The target was a DUF3127 domain-containing protein from Bacteroidota.

Target sequence: MEIIGRLSELLPEQSGQGKGGNAWRKRSFVIETLDDQYPKKVCIDAWGDRIENITSLAVGDEITVSFDIESREYNGRWYTNVKAWRIDKKQAAAAPSNPPLPGADDMPPPPEPTDDLPF

Starting minibinder: SELEPLEFELMDLVAEEVRRQAAGRPEEEVEAVLAQFEEGAQAAYQYAEDEGLDEEEFLDNIVELIRQYLPPLDVDEDRIIRLLEEVVRRRKS

Folding the sequences together gives this model.
Amino acid sequence: MEIIGRLSELLPEQSGQGKGGNAWRKRSFVIETLDDQYPKKVCIDAWGDRIENITSLAVGDEITVSFDIESREYNGRWYTNVKAWRIDKKQAAAAPSNPPLPGADDMPPPPEPTDDLPF
Amino acid sequence: SELEPLEFELMDLVAEEVRRQAAGRPEEEVEAVLAQFEEGAQAAYQYAEDEGLDEEEFLDNIVELIRQYLPPLDVDEDRIIRLLEEVVRRRKS
Repeated sequence: MEIIGRLSELLPEQSGQGKGGNAWRKRSFVIETLDDQYPKKVCIDAWGDRIENITSLAVGDEITVSFDIESREYNGRWYTNVKAWRIDKKQAAAAPSNPPLPGADDMPPPPEPTDDLPF
Repeated sequence: SELEPLEFELMDLVAEEVRRQAAGRPEEEVEAVLAQFEEGAQAAYQYAEDEGLDEEEFLDNIVELIRQYLPPLDVDEDRIIRLLEEVVRRRKS
């Protein structure tokens, strides 16, 4: 699943001890959706090395987040986690490599081969 | 998962006991510390599911978070930990 929004806030990083002495790291971030009338805030978790993908961002950056979403029930309440597995910053509008021509030349470039396995 | 209801039960017990022991402190201070602990515990749960930890290994991680986050409140952490250990022990019987 994907969502597009502007980075609104980076929350403090959390860490703890892991299995076999491995540490875990998590950092949540908040995006605001690009809705015309009623933007929504969405809090999303980044884990491990993916934290570096969000610390390089600035508040106000437009990003596309690929995420997993999972809910758990406890005592009649539902708790939802949103976990990022890919974060792409919208680049400043790159001029198309070709000048505006009718048809396919207006299409965005194909993804790089190294991105053909989104994680 | 077996850890999901356990995580929630442990968090309820920690919050209840911390609030009881720290009743003389400003409520906003107590709730701020508990919120940080609970966020850490939710992260430890996600890690435990991803890594396939059992209930005792997960409890060990929660105990470490108690030792990490609760010292500002000067609560009896050993008492809290014993309550959590009893919960995990009962689930084995």

None of these binders was made or tested, and all structures and binding effects are predictions.

## Design 1: Y45E

Y45E, in the binder's second helix, made binding less likely by the model. Tyr45 had rested against target Arg72, and with glutamate the binder could not be placed reliably. Although glutamate can pair with arginine, the ring's broad surface may have mattered more here. The starting design remained the parent.

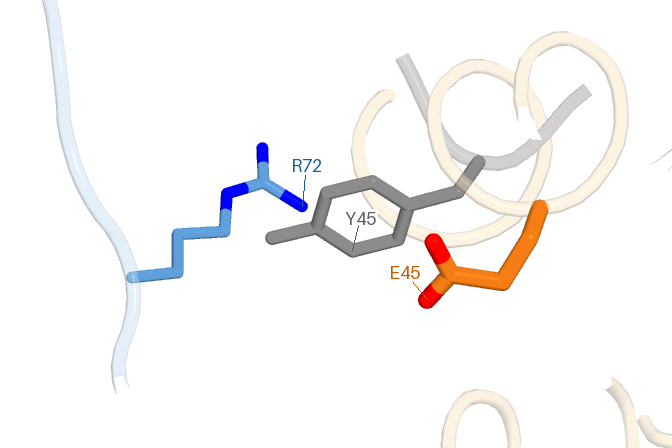
Y45E is shown with the old side chain in gray, the new one in orange and target Arg72 in blue. Here and below, any dashes link polar atoms that lie close in one sampled model; the text counts only contacts that most of the models share.

## Design 2: G40S

With G40S, also in helix 2, the predicted chance of binding was about the same. Serine, like glycine, only grazed target Gln14 and Trp24, so its hydroxyl apparently found no useful partner. Elsewhere, binder Glu64 lost contact with target Gln17. The edit was dropped.

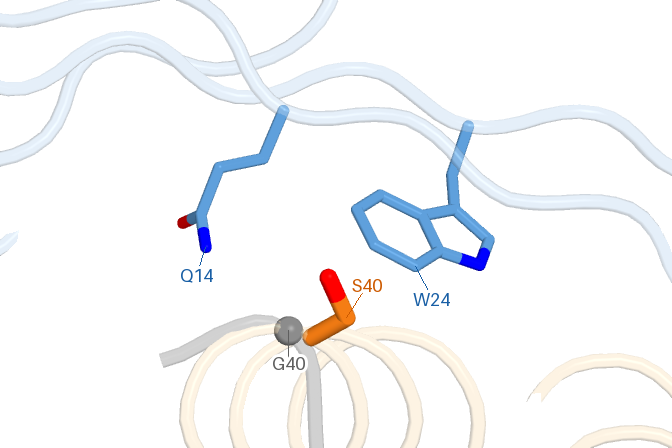
G40S is shown beside target Gln14 and Trp24.

## Design 3: E9S

The helix 1 edit E9S left the design about as likely to bind as the parent, by the model. Both side chains made only glancing contact with target Tyr74, suggesting that this charge contributed little. Binder Glu64 again left target Gln17, and the parent was kept.

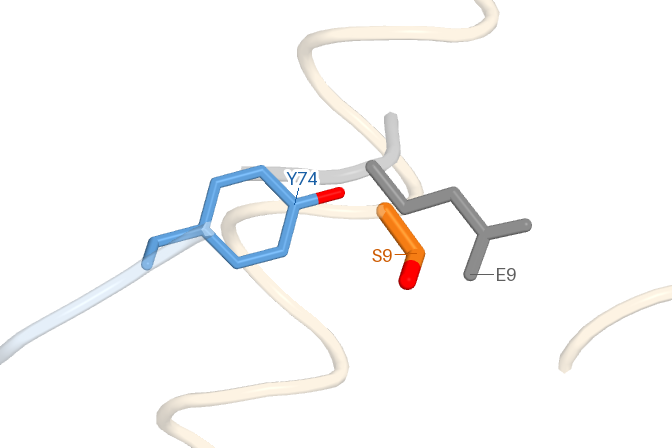
E9S is shown near target Tyr74.

## Design 4: E49R

E49R reversed a charge in helix 2, and the model judged binding more likely. Glu49 had no steady partner on the target, whereas Arg49 formed a salt bridge with target Glu70. Offering that acid a long, positive side chain probably explained the gain. Binder Asn61 also acquired a hydrogen bond to target Trp24. This design became the parent.

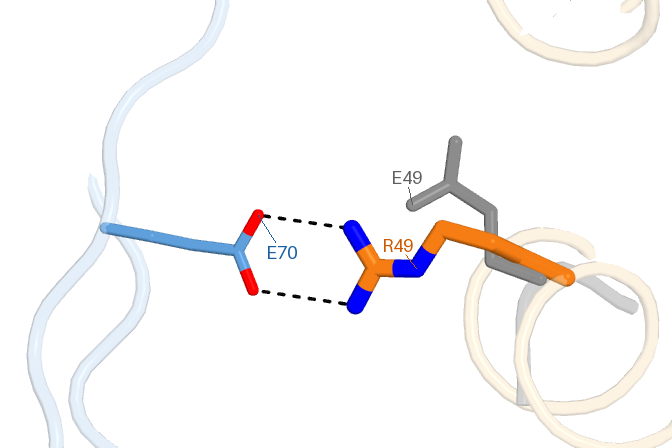
E49R is shown with target Glu70.

## Design 5: F8Y and Q68M

Together, F8Y in helix 1 and Q68M in helix 3 lowered the modelled likelihood of binding. Phe8 had lain against target Arg72, Tyr74 and Tyr79, but Tyr8 kept only the tyrosines. Met68 lost the faint contact Gln68 had made with target Ser15. Gains elsewhere, including a salt bridge from binder Glu4 to target Arg72, came with losses at target Gln14 and Trp24. Neither edit could be blamed alone, and both were discarded.

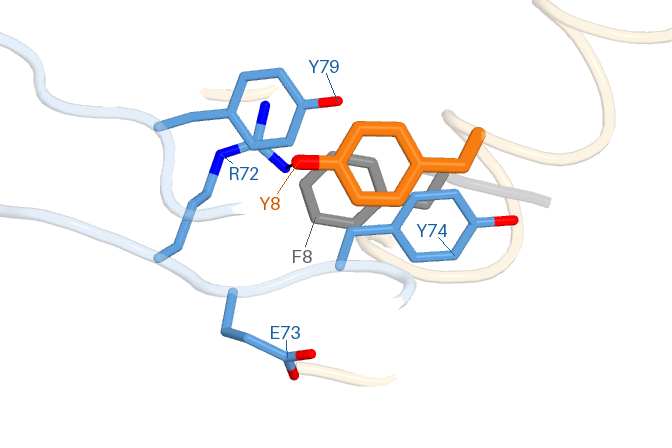
F8Y is shown among target Arg72, Glu73, Tyr74 and Tyr79.

## Design 6: G40M

The design carrying G40M in helix 2 was less likely to bind, according to the model. Methionine reached target Gln14, which glycine had hardly touched, but binder Gln36 and Glu39 lost their contacts with that residue, and binder Phe8 left target Tyr79. In this parent, the added bulk seemed to displace more than it supplied. Gly40 stayed.

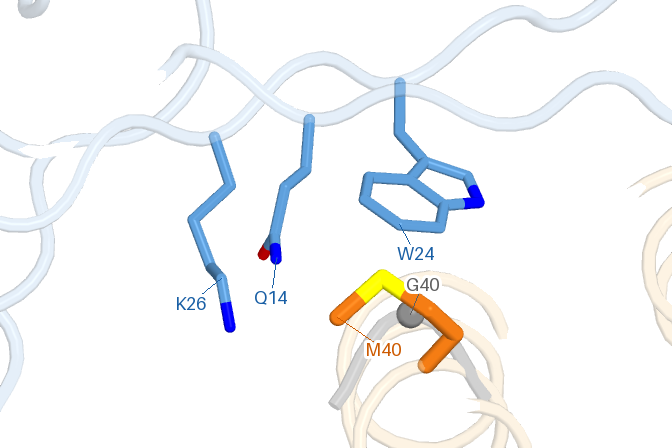
G40M is shown with target Gln14, Trp24 and Lys26.

## Design 7: Y47L

By the model, binding became far less likely with Y47L in helix 2. Tyr47 had leaned on target Trp24, and the leucine design had no dependable placement. Leucine is hydrophobic but lacks tyrosine's flat ring, reach and hydroxyl, so hydrophobicity alone appeared insufficient here. The parent was unchanged.

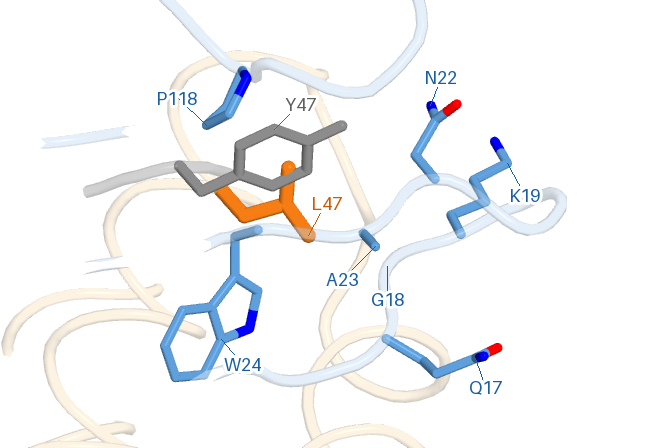
Y47L is shown with nearby target residues, including Asn22, Ala23 and Trp24.

## Design 8: E4R and N61L

Pairing E4R in helix 1 with N61L in helix 3 gave a design predicted to be far less likely to bind. In the parent, Glu4 lay against target Arg72 and Asn61 hydrogen-bonded to target Trp24. The new complex was too uncertain to read. Repulsion between binder Arg4 and target Arg72 was plausible, but this design could not separate the edits. The pair was set aside.

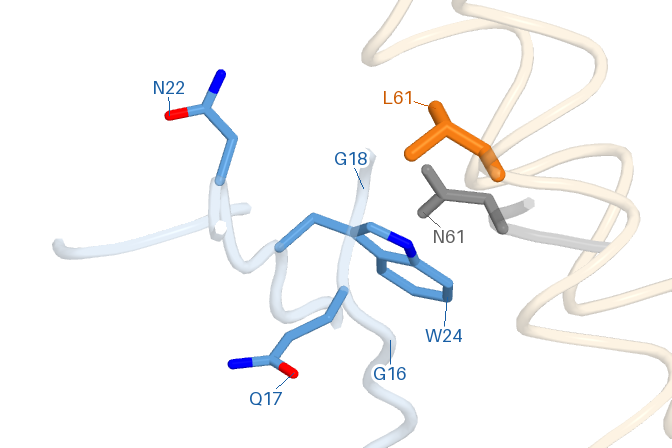
N61L is shown with target Gly16, Gln17, Gly18, Asn22 and Trp24.

## Design 9: D50Y

The model rated D50Y, in helix 2, less likely to bind than the parent. Tyr50 still touched target Lys83 but could not replace the salt bridge made by Asp50, which suggested that the charge mattered. Binder Glu39 gained a hydrogen bond to target Gln14, while binder Gln36 and Asn61 lost theirs to the target. Asp50 was retained.

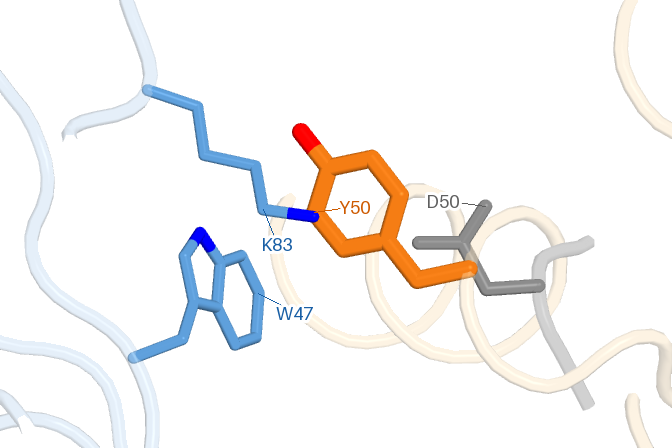
D50Y is shown beside target Trp47 and Lys83.

## Design 10: G40A

G40A in helix 2 made no clear difference to the predicted chance of binding. Alanine only brushed target Gln14 and Trp24, and the backbone of binder Gln36 lost its hydrogen bond to that glutamine. As with serine, a small side chain seemed to fit without adding anything. The edit was not kept.

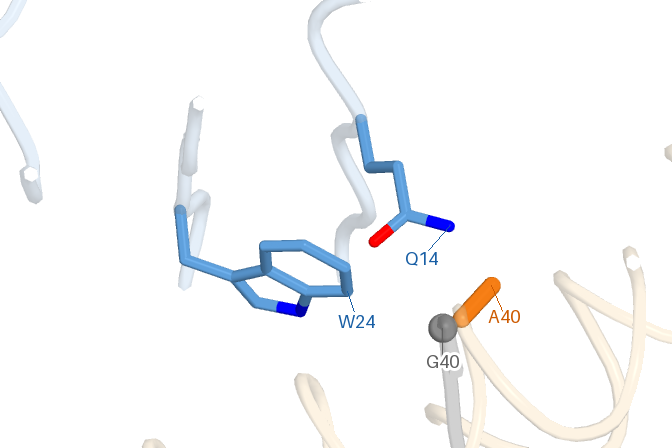
G40A is shown near target Gln14 and Trp24.

## Design 11: E4K

After the charge reversal E4K in helix 1, binding was less likely by the model. Lys4 still lay against target Arg72, but now set one positive charge beside another, a probable reason for the decline. The backbone hydrogen bond from binder Gln36 to target Gln14 was also lost. The parent kept Glu4.

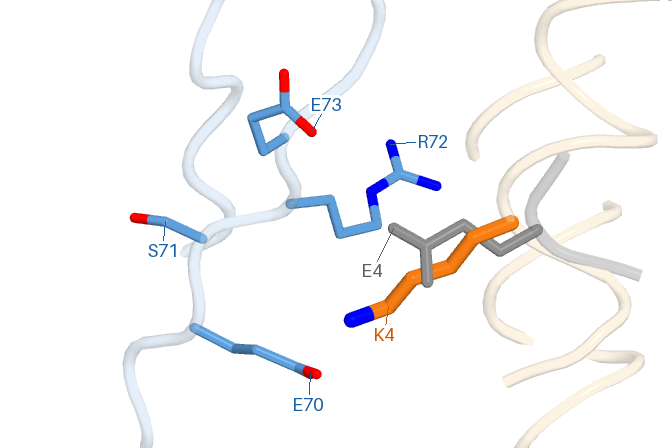
E4K is shown with target Glu70, Ser71, Arg72 and Glu73.

## Design 12: N61L

On its own, N61L in helix 3 made the design more likely to bind in the model. The hydrogen bond from Asn61 to target Trp24 gave way to contact between Leu61 and target Gln17, and binder Gln36 lost its backbone bond to target Gln14. A nonpolar surface against Gln17 may have been worth more than those bonds. The result also traced the decline in design 8 to E4R, alone or in combination. This design became the parent, carrying E49R and N61L.

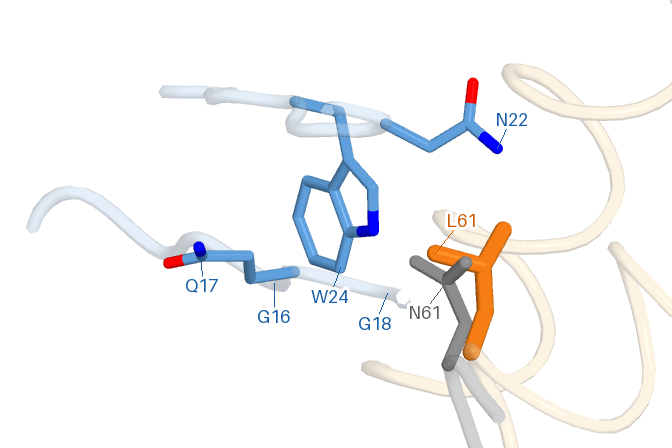
N61L is shown among target Gly16, Gln17, Gly18, Asn22 and Trp24.

## Design 13: G40M and E64D

G40M in helix 2 and E64D in helix 3 together raised the predicted likelihood of binding. Met40 again met target Gln14. Where Glu64 had simply touched target Gln17, the shorter Asp64 fitted against Gly16 and Gln17 and hydrogen-bonded to the Gln17 backbone. Binder Gln68 gained a bond to the backbone of target Ser15, and binder Glu4 a salt bridge with target Arg72, while binder Phe8, Glu39 and Ala44 lost contacts.

Since G40M alone had been unfavorable, the aspartate's fit along the target strand was a tempting explanation. However, the parent had changed since then, and E64D was not tried alone. Both edits were carried forward.

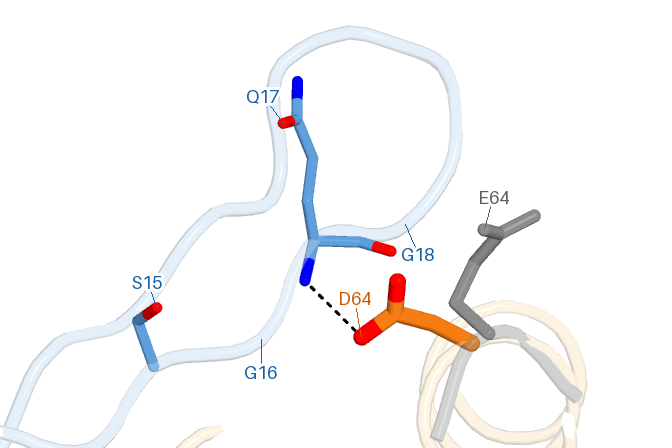
E64D is shown along target Ser15, Gly16, Gln17 and Gly18.

## Design 14: Q42M and A43N

With the adjacent helix 2 edits Q42M and A43N, the model found binding more likely. Gln42 had touched target Tyr79, whereas Met42 spread across Arg72, Tyr74 and Tyr79, with a backbone hydrogen bond to Arg72. A flexible, nonpolar chain plausibly suited that aromatic patch.

Ala43 had sat against target Trp24, Lys26 and Trp47. Asn43 met target Asn81 instead, and binder Met40 moved from target Gln14 to the vacated patch. The edits' separate contributions were unknown, and both entered the parent.

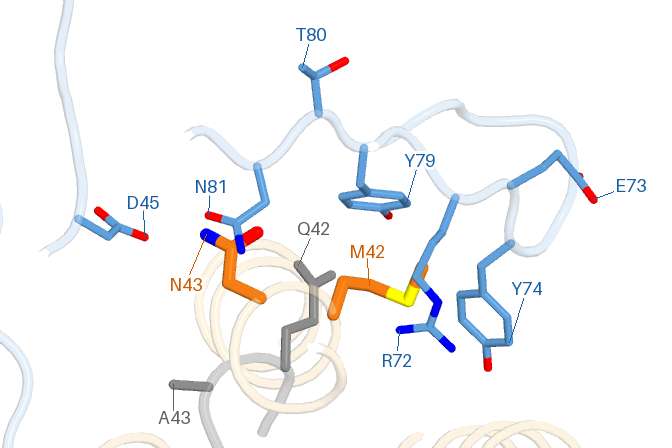
Q42M and A43N are shown with target residues including Arg72, Tyr74, Tyr79 and Asn81.

## Design 15: Q46D

Binding was about equally likely, by the model, after Q46D in helix 2. Asp46 kept the glutamine's contact with target Asn81, added a hydrogen bond to it and formed a salt bridge with target Arg72. It also brought negative charge close to target Glu70, while binder Glu4 and Phe8 lost packing against Arg72. The gains and costs may have cancelled. Gln46 stayed.

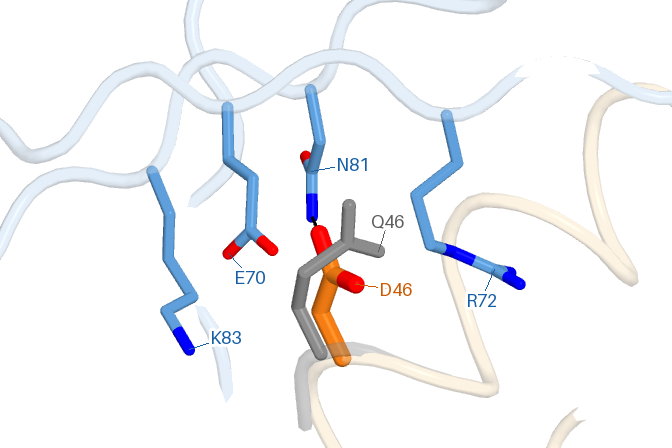
Q46D is shown with target Glu70, Arg72, Asn81 and Lys83.

## Design 16: E39S

E39S, in helix 2, left the modelled chance of binding essentially level. Either side chain only skimmed target Tyr79, consistent with a minor role in this parent. Binder Asn43 gained a hydrogen bond to target Asp45, and binder Ala44 lost touch with target Trp47. The edit was not adopted.

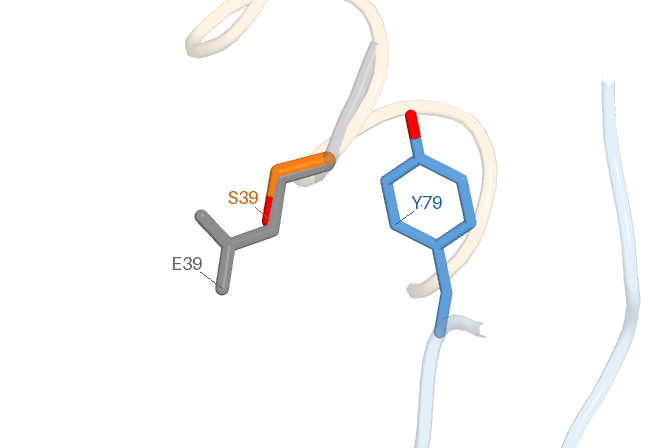
E39S is shown near target Tyr79, with the old binder laid onto the new pose.

## Design 17: Q68R

The helix 3 edit Q68R produced a design more likely to bind, by the model. Gln68 had hydrogen-bonded to target Gln14 and the Ser15 backbone and touched Trp24, yet Arg68 only grazed target Ser15, Gly16 and Gln17. Its own contacts therefore did not explain the gain. Binder Glu39 and Asn43 formed hydrogen bonds to target Gln14 and binder Met40 returned to it, so the benefit may have been indirect. The edit was kept.

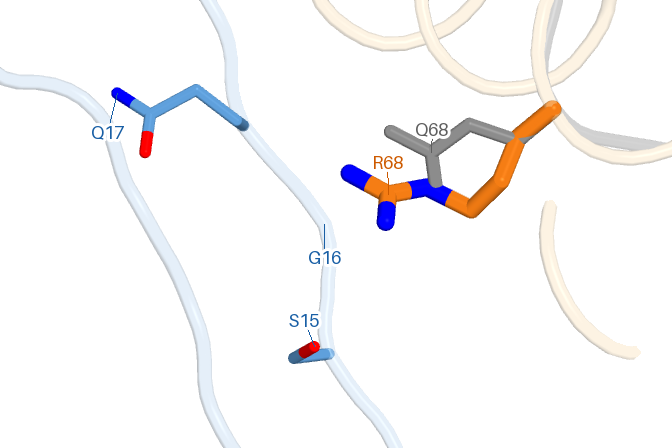
Q68R is shown by target Ser15, Gly16 and Gln17, with the old binder overlaid on the new pose.

## Design 18: D50N

D50N in helix 2 made binding less likely in the prediction. Asp50 had formed a salt bridge with target Lys83, while the similarly sized but neutral Asn50 scarcely reached target Lys83 and Phe119. Together with D50Y, this pointed to a need for negative charge here. The parent stood.

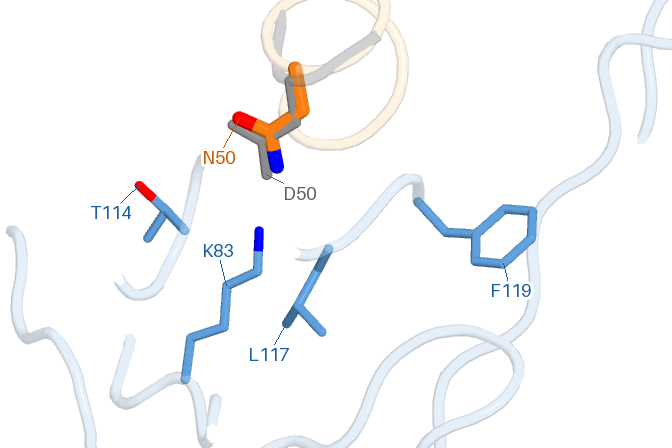
D50N is shown with target Lys83, Thr114, Leu117 and Phe119.

## What the predictions favored

Design 17 was the best overall, carrying G40M, Q42M, A43N, E49R, N61L, E64D and Q68R. By the model it was far more likely to bind than the start, and its interface was confidently predicted.

Final sequence: SELEPLEFELMDLVAEEVRRQAAGRPEEEVEAVLAQFEEMAMNAYQYARDEGLDEEEFLDLIVDLIRRYLPPLDVDEDRIIRLLEEVVRRRKS

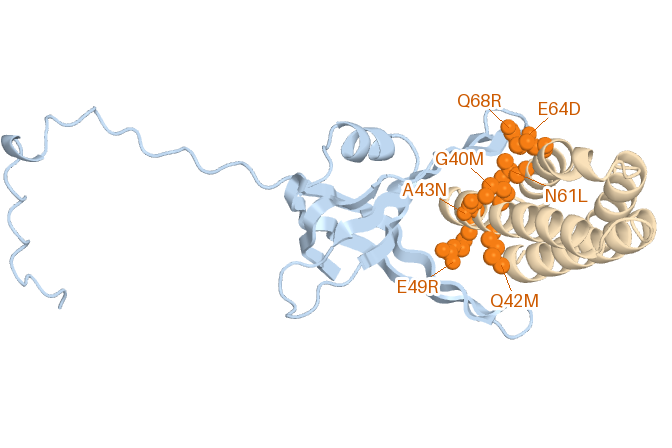
The final complex is shown with the target in pale blue, the binder in pale orange and the side chains that differ from the start as orange spheres.

Helix 2 carried much of the interface. The predictions favored tyrosines at binder positions 45 and 47, against target Arg72 and Trp24 respectively, along with a positive residue at 49 for target Glu70 and an acid at 50 for target Lys83. Met42 on target Tyr74 and Tyr79 was favored jointly with Asn43, which finally hydrogen-bonded to target Gln14 and Lys26.

In helix 1, the preferred design held acids at 4 and 7 for target Arg72, with Phe8, Met11 and Asp12 around target Tyr74. In helix 3, the predictions favored leucine at 61 and, together with Met40 in helix 2, aspartate at 64, both meeting target Gln17. Arginine was preferred at 68 for unclear reasons.

Serine at 9 or 39, aspartate at 46 and small side chains at 40 changed little, while methionine at 40 depended on its context. The predictions argued against positive charge at 4, removing the acid at 50, and trading the rings at 45 and 47 for glutamate and leucine respectively.